Q: The target is a bacterial cupin type-2 domain-containing protein, with this sequence: MSILSIESSFIQIRDYIEYPSLGILSKVLLKDCNCQYTLFCLAEGTKISEHTANRNAIINVLEGEGLLILEEKKITLIQGIFAVIPSNAPHSLHAHTNLSFLLTLSANS

The starting binder is a nanobody: EVQLVESGGGLVQPGGSLRLSCAASGFPFHLFAMSWVRQAPGKGLEWIGEIHFLGDTKYNPSLKSLVTISRDNSKNTLYLQMNSLRAEDTATYYCTAKQSFETDGRKPLVYWGQGTTVTVSS

This is the structural model for those sequences.
Amino acid sequence: MSILSIESSFIQIRDYIEYPSLGILSKVLLKDCNCQYTLFCLAEGTKISEHTANRNAIINVLEGEGLLILEEKKITLIQGIFAVIPSNAPHSLHAHTNLSFLLTLSANS
Amino acid sequence: EVQLVESGGGLVQPGGSLRLSCAASGFPFHLFAMSWVRQAPGKGLEWIGEIHFLGDTKYNPSLKSLVTISRDNSKNTLYLQMNSLRAEDTATYYCTAKQSFETDGRKPLVYWGQGTTVTVSS
Repeated sequence: MSILSIESSFIQIRDYIEYPSLGILSKVLLKDCNCQYTLFCLAEGTKISEHTANRNAIINVLEGEGLLILEEKKITLIQGIFAVIPSNAPHSLHAHTNLSFLLTLSANS
Repeated sequence: EVQLVESGGGLVQPGGSLRLSCAASGFPFHLFAMSWVRQAPGKGLEWIGEIHFLGDTKYNPSLKSLVTISRDNSKNTLYLQMNSLRAEDTATYYCTAKQSFETDGRKPLVYWGQGTTVTVSS
């Protein structure tokens, strides 16, 4: 279940950041029929293997450092990075430190 | 400790439909990509499709119009809906789980179920 429902509300996202000793913790902040907003918290050294998705994705880096390979481009992930991953674009991700980001998945128009 | 248990197999007539389930336990299901694979008697493994841990699906092009893969993370369950079944769909159907991430120096974890048998016969 998501932390929020579709209604007037707010959270401080940083209060939900929590790193596992190994791997990934994720928390669905909000989900509706068109979009899903998920907080991802990756332990240092975690890699998400190259894949594609059927939806557009946006990564907003909240804290930490990492590397996003997007269609063979190397994008250094640091706080404040806003990265757009179009549907069907190959991408992979490597956390160099504990790394947290907001992932927004949206349906193609 | 880790279990993938397929169910819902059996005898079905040509043209019929069948829904298989795969119940998962012992691992964080929501972080795994889930797949269905089948093996007809005397044949090799045939990949049916996969559903990404965030819900996106990919299918074997030859089966795309005949199958639908879905998951319910609240029940730790993977599903395969099959329609318009034919004799060549007779096979043992396996679910698989692959960890969607890896840590330095460690391979992604992969698990397999024991399979459920589907027989399509008139």

Where on the target does it sit?

A: It covers strand and loop residues around the target's L22 to S26, F40, and G45 to N54, using all three CDRs. Numbering runs sequentially along each chain, with no antibody scheme. All the structures and binding outcomes here are computed predictions, and none has been measured.

Q: What does F101→K do in the binder's CDR3?

A: This mutant is predicted to bind worse than the start. The binder's F101 rests against the target's G23, I24 and T46, and with lysine no reliable pose emerges. A flexible, charged chain is probably a poor substitute for a flat ring on this largely nonpolar patch.

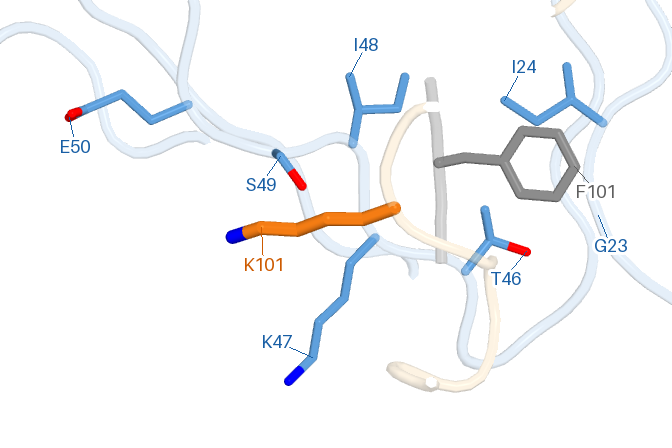
F101→K is overlaid on the earlier design's pose, with the old side chain gray, the new one orange, and target residues including G23, I24 and T46 blue. Each close-up shows one of several predicted models, with close polar atoms joined by dashes; the discussion ignores those that don't recur across predictions.

Q: And F101→R, at the same position?

A: Arginine is also predicted to bind worse. Its placement is uncertain, so no new contacts can be described. Its tip is flat but charged, which suggests that flatness alone cannot replace the phenyl ring against the target's I24.

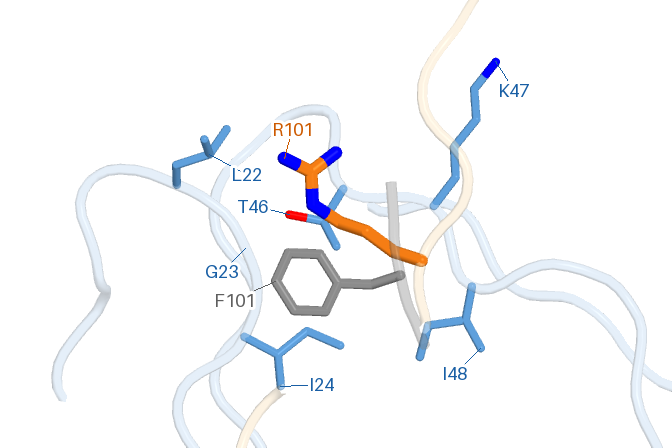
F101→R is shown with the target's G23, I24 and T46.

Q: How about T103→K, further along CDR3?

A: Predicted binding is worse. The binder's T103 lies against the target's L22, whereas the lysine mutant has no dependable pose. A long, charged side chain may be hard to accommodate beside that leucine.

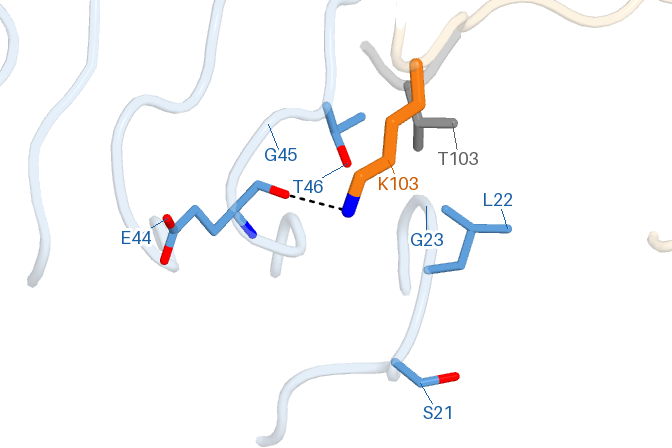
T103→K appears beside the target's S21, L22 and G23.

Q: In CDR2, what comes of D56→E?

A: It is predicted to bind worse. The binder's D56 touches the target's A53, and with glutamate the complex cannot be modelled with confidence. The charge is unchanged, so the extra length is the likelier problem.

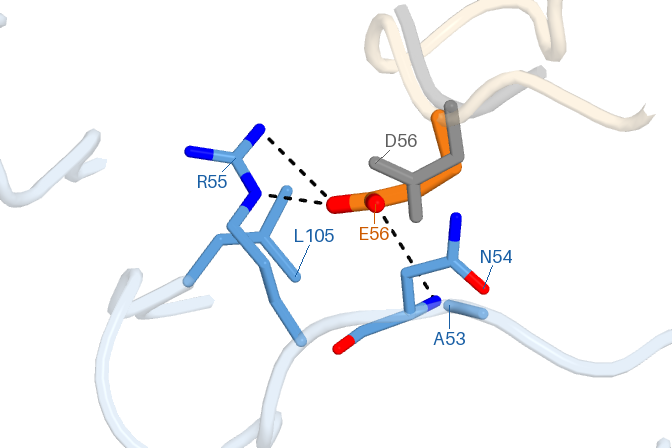
D56→E is drawn with the target's A53, N54 and R55.

Q: What about L31→N in CDR1?

A: Predicted binding is about the same, so the start remains the running best. Leucine packs against the target's I24, while asparagine hydrogen-bonds to that residue's backbone. The binder's E102 also gains a hydrogen bond to the target's S49. The polar contacts may roughly repay the lost packing.

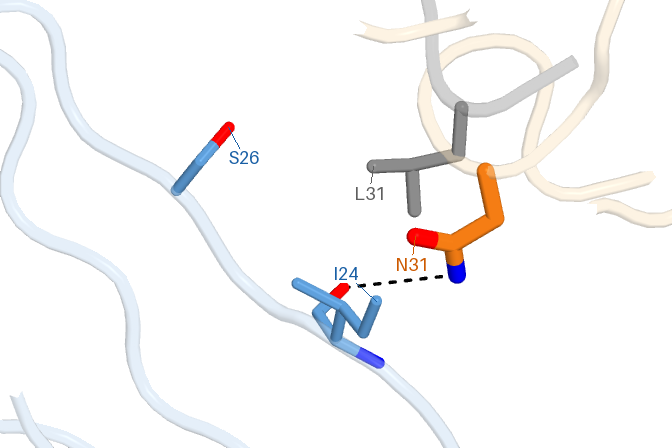
L31→N is shown near the target's I24 and S26.

Q: Back in CDR3, how does T103→R fare?

A: The mutant is predicted to bind worse. Threonine's contact with the target's L22 gives way to an unresolved pose, as it does with lysine. Length, positive charge or both could be responsible.

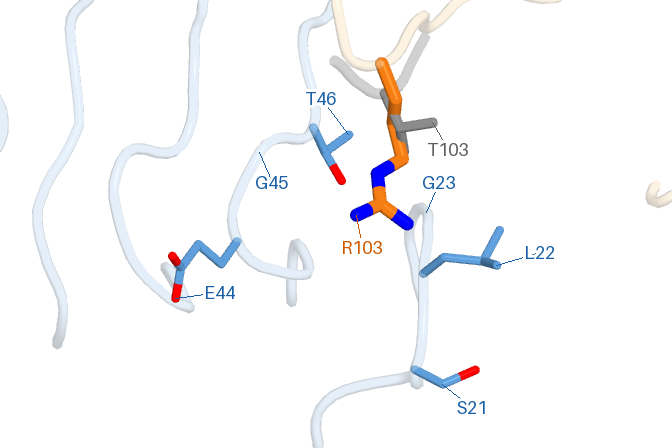
T103→R appears with the target's L22, E44 and T46.

Q: And T103→A?

A: It is predicted to bind about as well as the start, and is not kept. Alanine still meets the target's L22, so threonine's hydroxyl seems dispensable. A small side chain appears to be enough here.

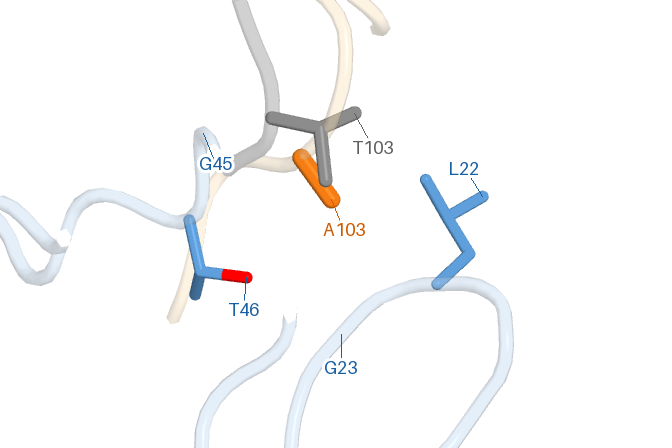
T103→A is drawn beside the target's L22 and G23.

Q: What happens with H52→S in the binder's CDR2?

A: This mutant is predicted to bind better and becomes the running best. Histidine leans on the target's H51, whereas serine hydrogen-bonds to the backbone of the target's T52. In CDR3, the binder's S100 also gains hydrogen bonds to the target's S49, including a pairing of backbones. The smaller residue may let both loops settle closer to the target.

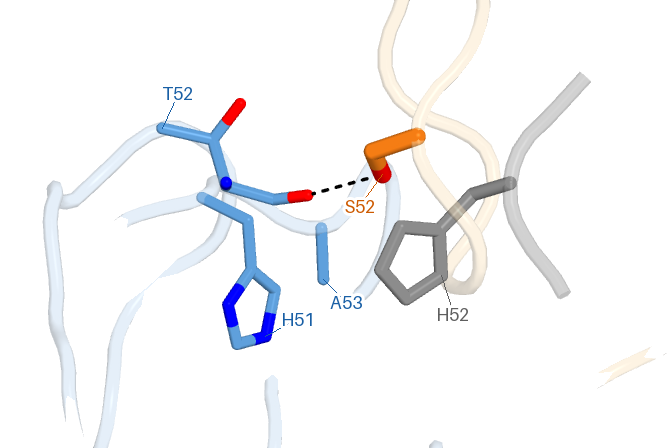
H52→S is shown with the target's H51, T52 and A53.

Q: With that serine carried forward, what does the neighbouring F53→L do?

A: It is predicted to bind worse than the running best. The binder's F53 now nestles among the target's F40, I48 and H51, but leucine only grazes F40. The binder's L54 shifts from the target's H51 toward F40, R55 and L105, and the binder's H30 and S52 lose their hydrogen bonds to the target's S26 and T52. The ring probably holds CDR2 in position.

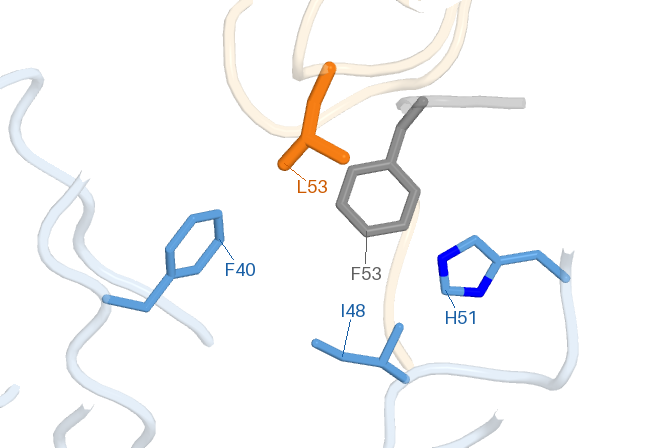
F53→L appears among the target's F40, I48 and H51.

Q: How does D56→T compare in CDR2?

A: Predicted binding is essentially unchanged, so aspartate stays. In the running best it hydrogen-bonds to the target's T52 and lies against T52, A53 and N54. Threonine keeps the bond and packing with T52 and also bonds to the backbone along that stretch. The negative charge seems unnecessary, and extra hydrogen bonds need not bring a net gain, since they replace bonds to water.

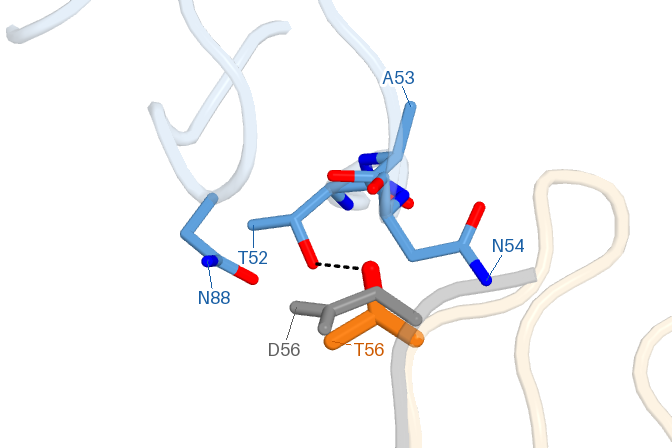
D56→T is drawn with the target's T52, A53 and N54.

Q: What about L54→H, in the same loop?

A: That mutant is predicted to bind far worse. The binder's L54 packs against the target's H51 and A53, and its backbone bonds to that of the target's N54. Histidine yields no trustworthy pose. A rigid, polar ring may fit badly where an aliphatic side chain sits.

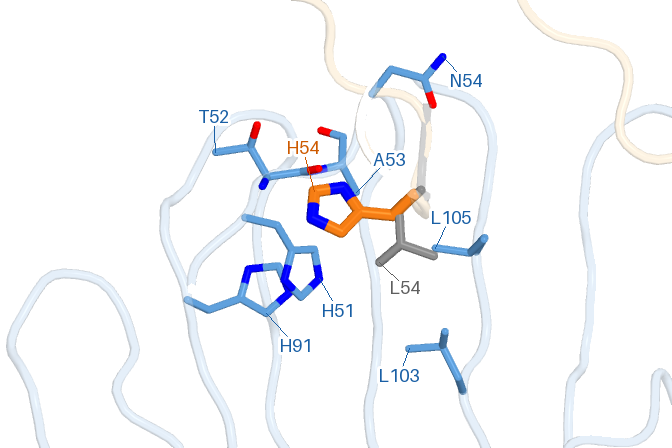
L54→H is overlaid on the earlier design's pose, near the target's H51, A53, N54 and L103.

Q: And K58→L, toward the end of CDR2?

A: Predicted binding is far worse. Lysine only brushes the target's T52, and leucine makes no consistent contact, so the local contacts don't explain the size of the loss. Elsewhere, the binder's S52 loses its bond to the target's T52, and the binder's L54 leaves the target's H51 and A53 for R55 and L105. The binder's D56 gains a salt bridge with that R55. Lysine may support the loop's placement indirectly.

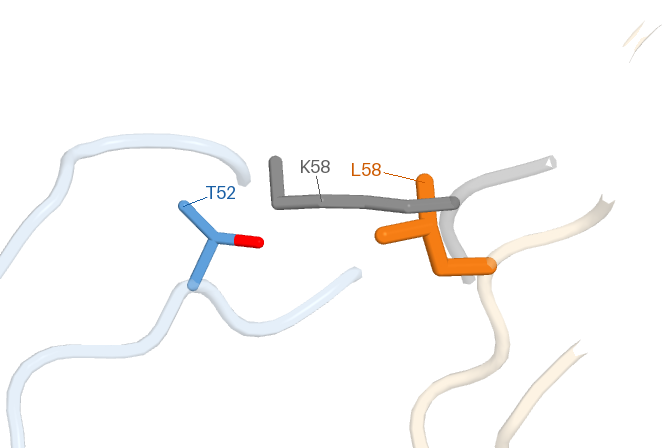
K58→L is shown beside the target's T52.

Q: What does E102→K do in CDR3?

A: It is predicted to bind far worse. The binder's E102 pairs its backbone with that of the target's K47, and the lysine mutant has no credible pose. A backbone bond does not itself require glutamate, so one possible cause is repulsion between the new lysine and K47.

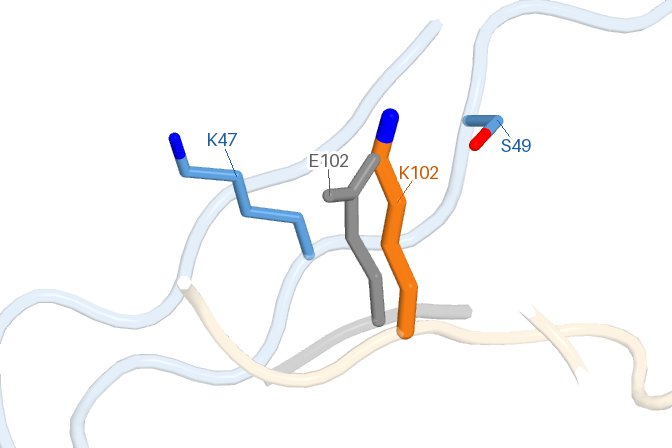
E102→K appears with the target's K47 and S49.

Q: How does F101→Y fare, one residue earlier?

A: Tyrosine is predicted to bind better, and it joins S52 in the running best. Both rings lie against the target's G23, I24, T46 and I48. The aromatic packing is preserved, but the hydroxyl shows no new hydrogen bond, so the contacts leave the gain unexplained.

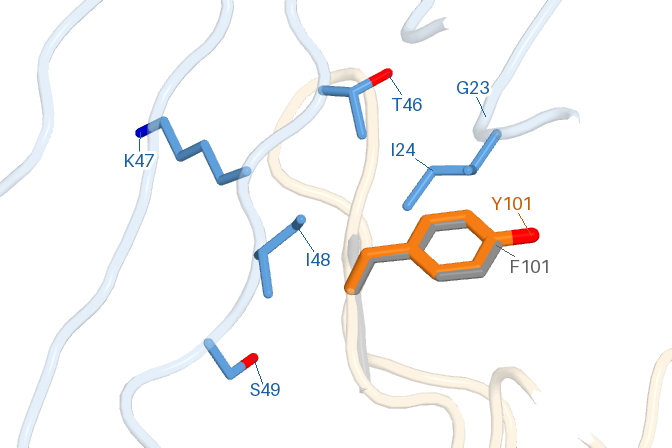
F101→Y is drawn against the target's G23, I24, T46 and I48.

Q: And the same exchange in CDR2, F53→Y?

A: Here the mutant is predicted to bind worse. Tyrosine retains phenylalanine's contacts with the target's F40, I48 and H51, and adds a hydrogen bond to H51. Fitting a hydroxyl into this mostly nonpolar spot may cost more than that bond returns.

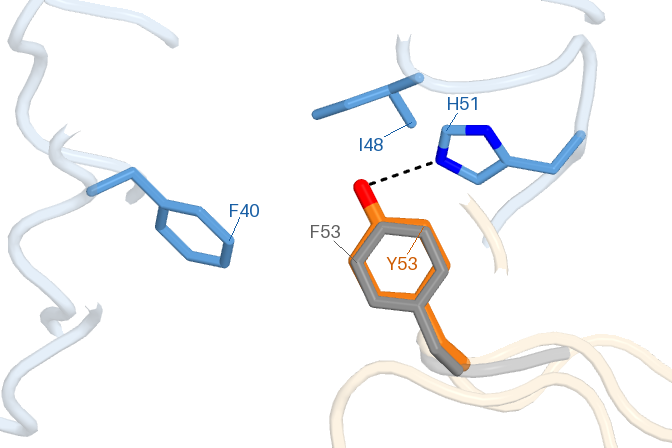
F53→Y is shown among the target's F40, I48 and H51.

Q: What comes of Y101→R in CDR3?

A: It is predicted to bind far worse than the running best. Tyrosine covers the target's G23, I24, T46 and I48, while arginine leaves the pose in doubt. Together with the earlier lysine and arginine mutants, this points to a preference for an uncharged aromatic ring.

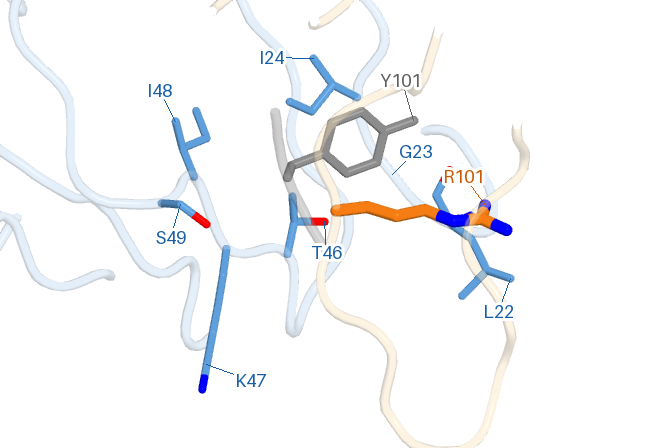
Y101→R appears with the target's G23, I24, T46 and I48.

Q: What about L54→N in CDR2?

A: Predicted binding is far worse. Leucine rests on the target's H51 and A53, and with asparagine no convincing complex forms in the model. Asparagine is broadly similar in shape but polar, so this result and the histidine one both suggest that the position needs a hydrophobic side chain.

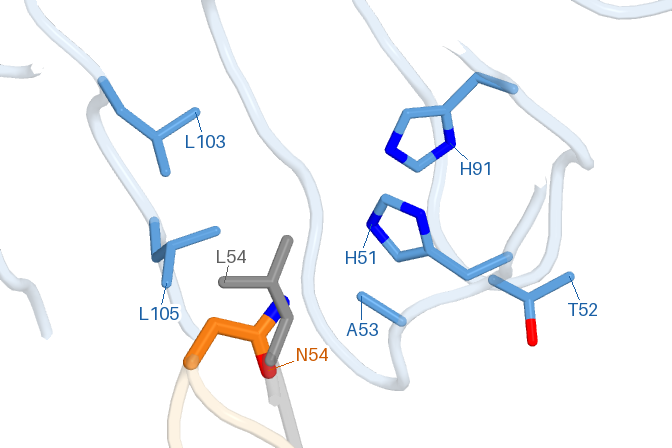
L54→N is drawn near the target's H51, A53 and L103.

Q: How does F53→I compare, next door?

A: Isoleucine is predicted to bind worse. It keeps contact with the target's F40 but loses I48 and H51. The binder's L54 moves off the target's H51 toward F40, R55 and L103, and the binder's H30 and S52 again lose their hydrogen bonds. As with leucine, being hydrophobic seems insufficient without the ring's reach and shape.

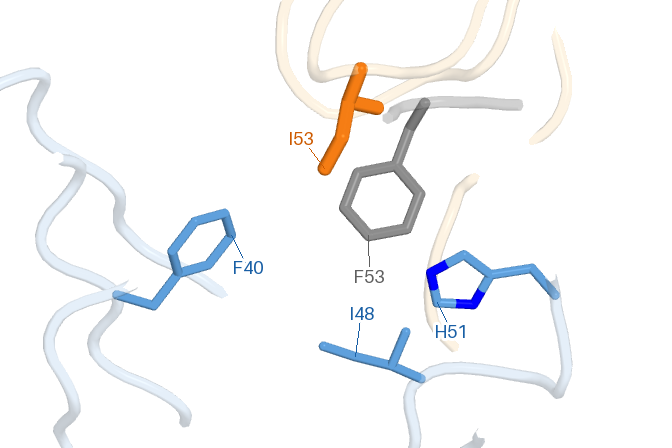
F53→I is shown with the target's F40, I48 and H51.

Q: And D56→G, in the same loop?

A: This mutant is predicted to bind far better and becomes the running best. Aspartate's contacts with the target's T52, A53 and N54 give way to a direct hydrogen bond between the backbones of glycine and T52. The binder's L54 also gains packing against the target's L103. With glutamate worse and threonine neutral, a plausible reading is that space is tight, and that glycine's small size or flexibility lets the backbones meet.

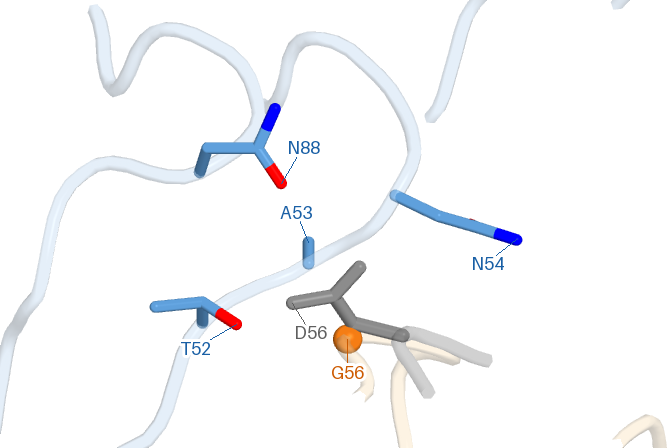
D56→G appears beside the target's T52, A53 and N54.

Q: Which design comes out best overall?

A: The one carrying H52→S/D56→G/F101→Y, which is predicted to bind far better than the start and has a confidently modelled interface. Its sequence is: EVQLVESGGGLVQPGGSLRLSCAASGFPFHLFAMSWVRQAPGKGLEWIGEISFLGGTKYNPSLKSLVTISRDNSKNTLYLQMNSLRAEDTATYYCTAKQSYETDGRKPLVYWGQGTTVTVSS

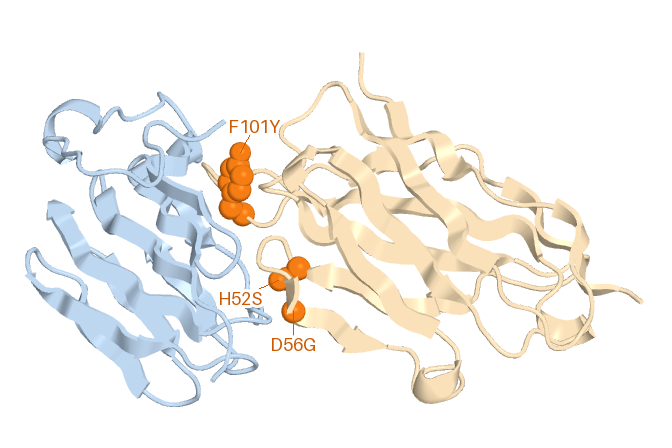
The whole final complex is shown with the target pale blue, the binder pale orange, and the side chains that differ from the start as orange spheres.

Q: What does this target want from a binder?

A: The predictions favor hydrophobic anchors combined with close backbone pairing. The binder needs an aromatic at 101, preferably tyrosine, over the target's G23, I24, T46 and I48. It does best with phenylalanine at 53 against the target's F40, I48 and H51, and leucine at 54 against the target's H51, A53 and L103. Small residues at binder positions 52 and 56, serine and glycine, bond to the backbone of the target's T52, while the binder's S100 and E102 pair with the backbone of the target's S49 and K47.

Binder position 31 tolerates leucine or asparagine, and 103 tolerates threonine or alanine. The predictions also favor keeping the binder's K58 and E102, and avoiding positive residues at 101 to 103, polar residues at 54, glutamate at 56, and either aliphatic side chains or tyrosine at 53.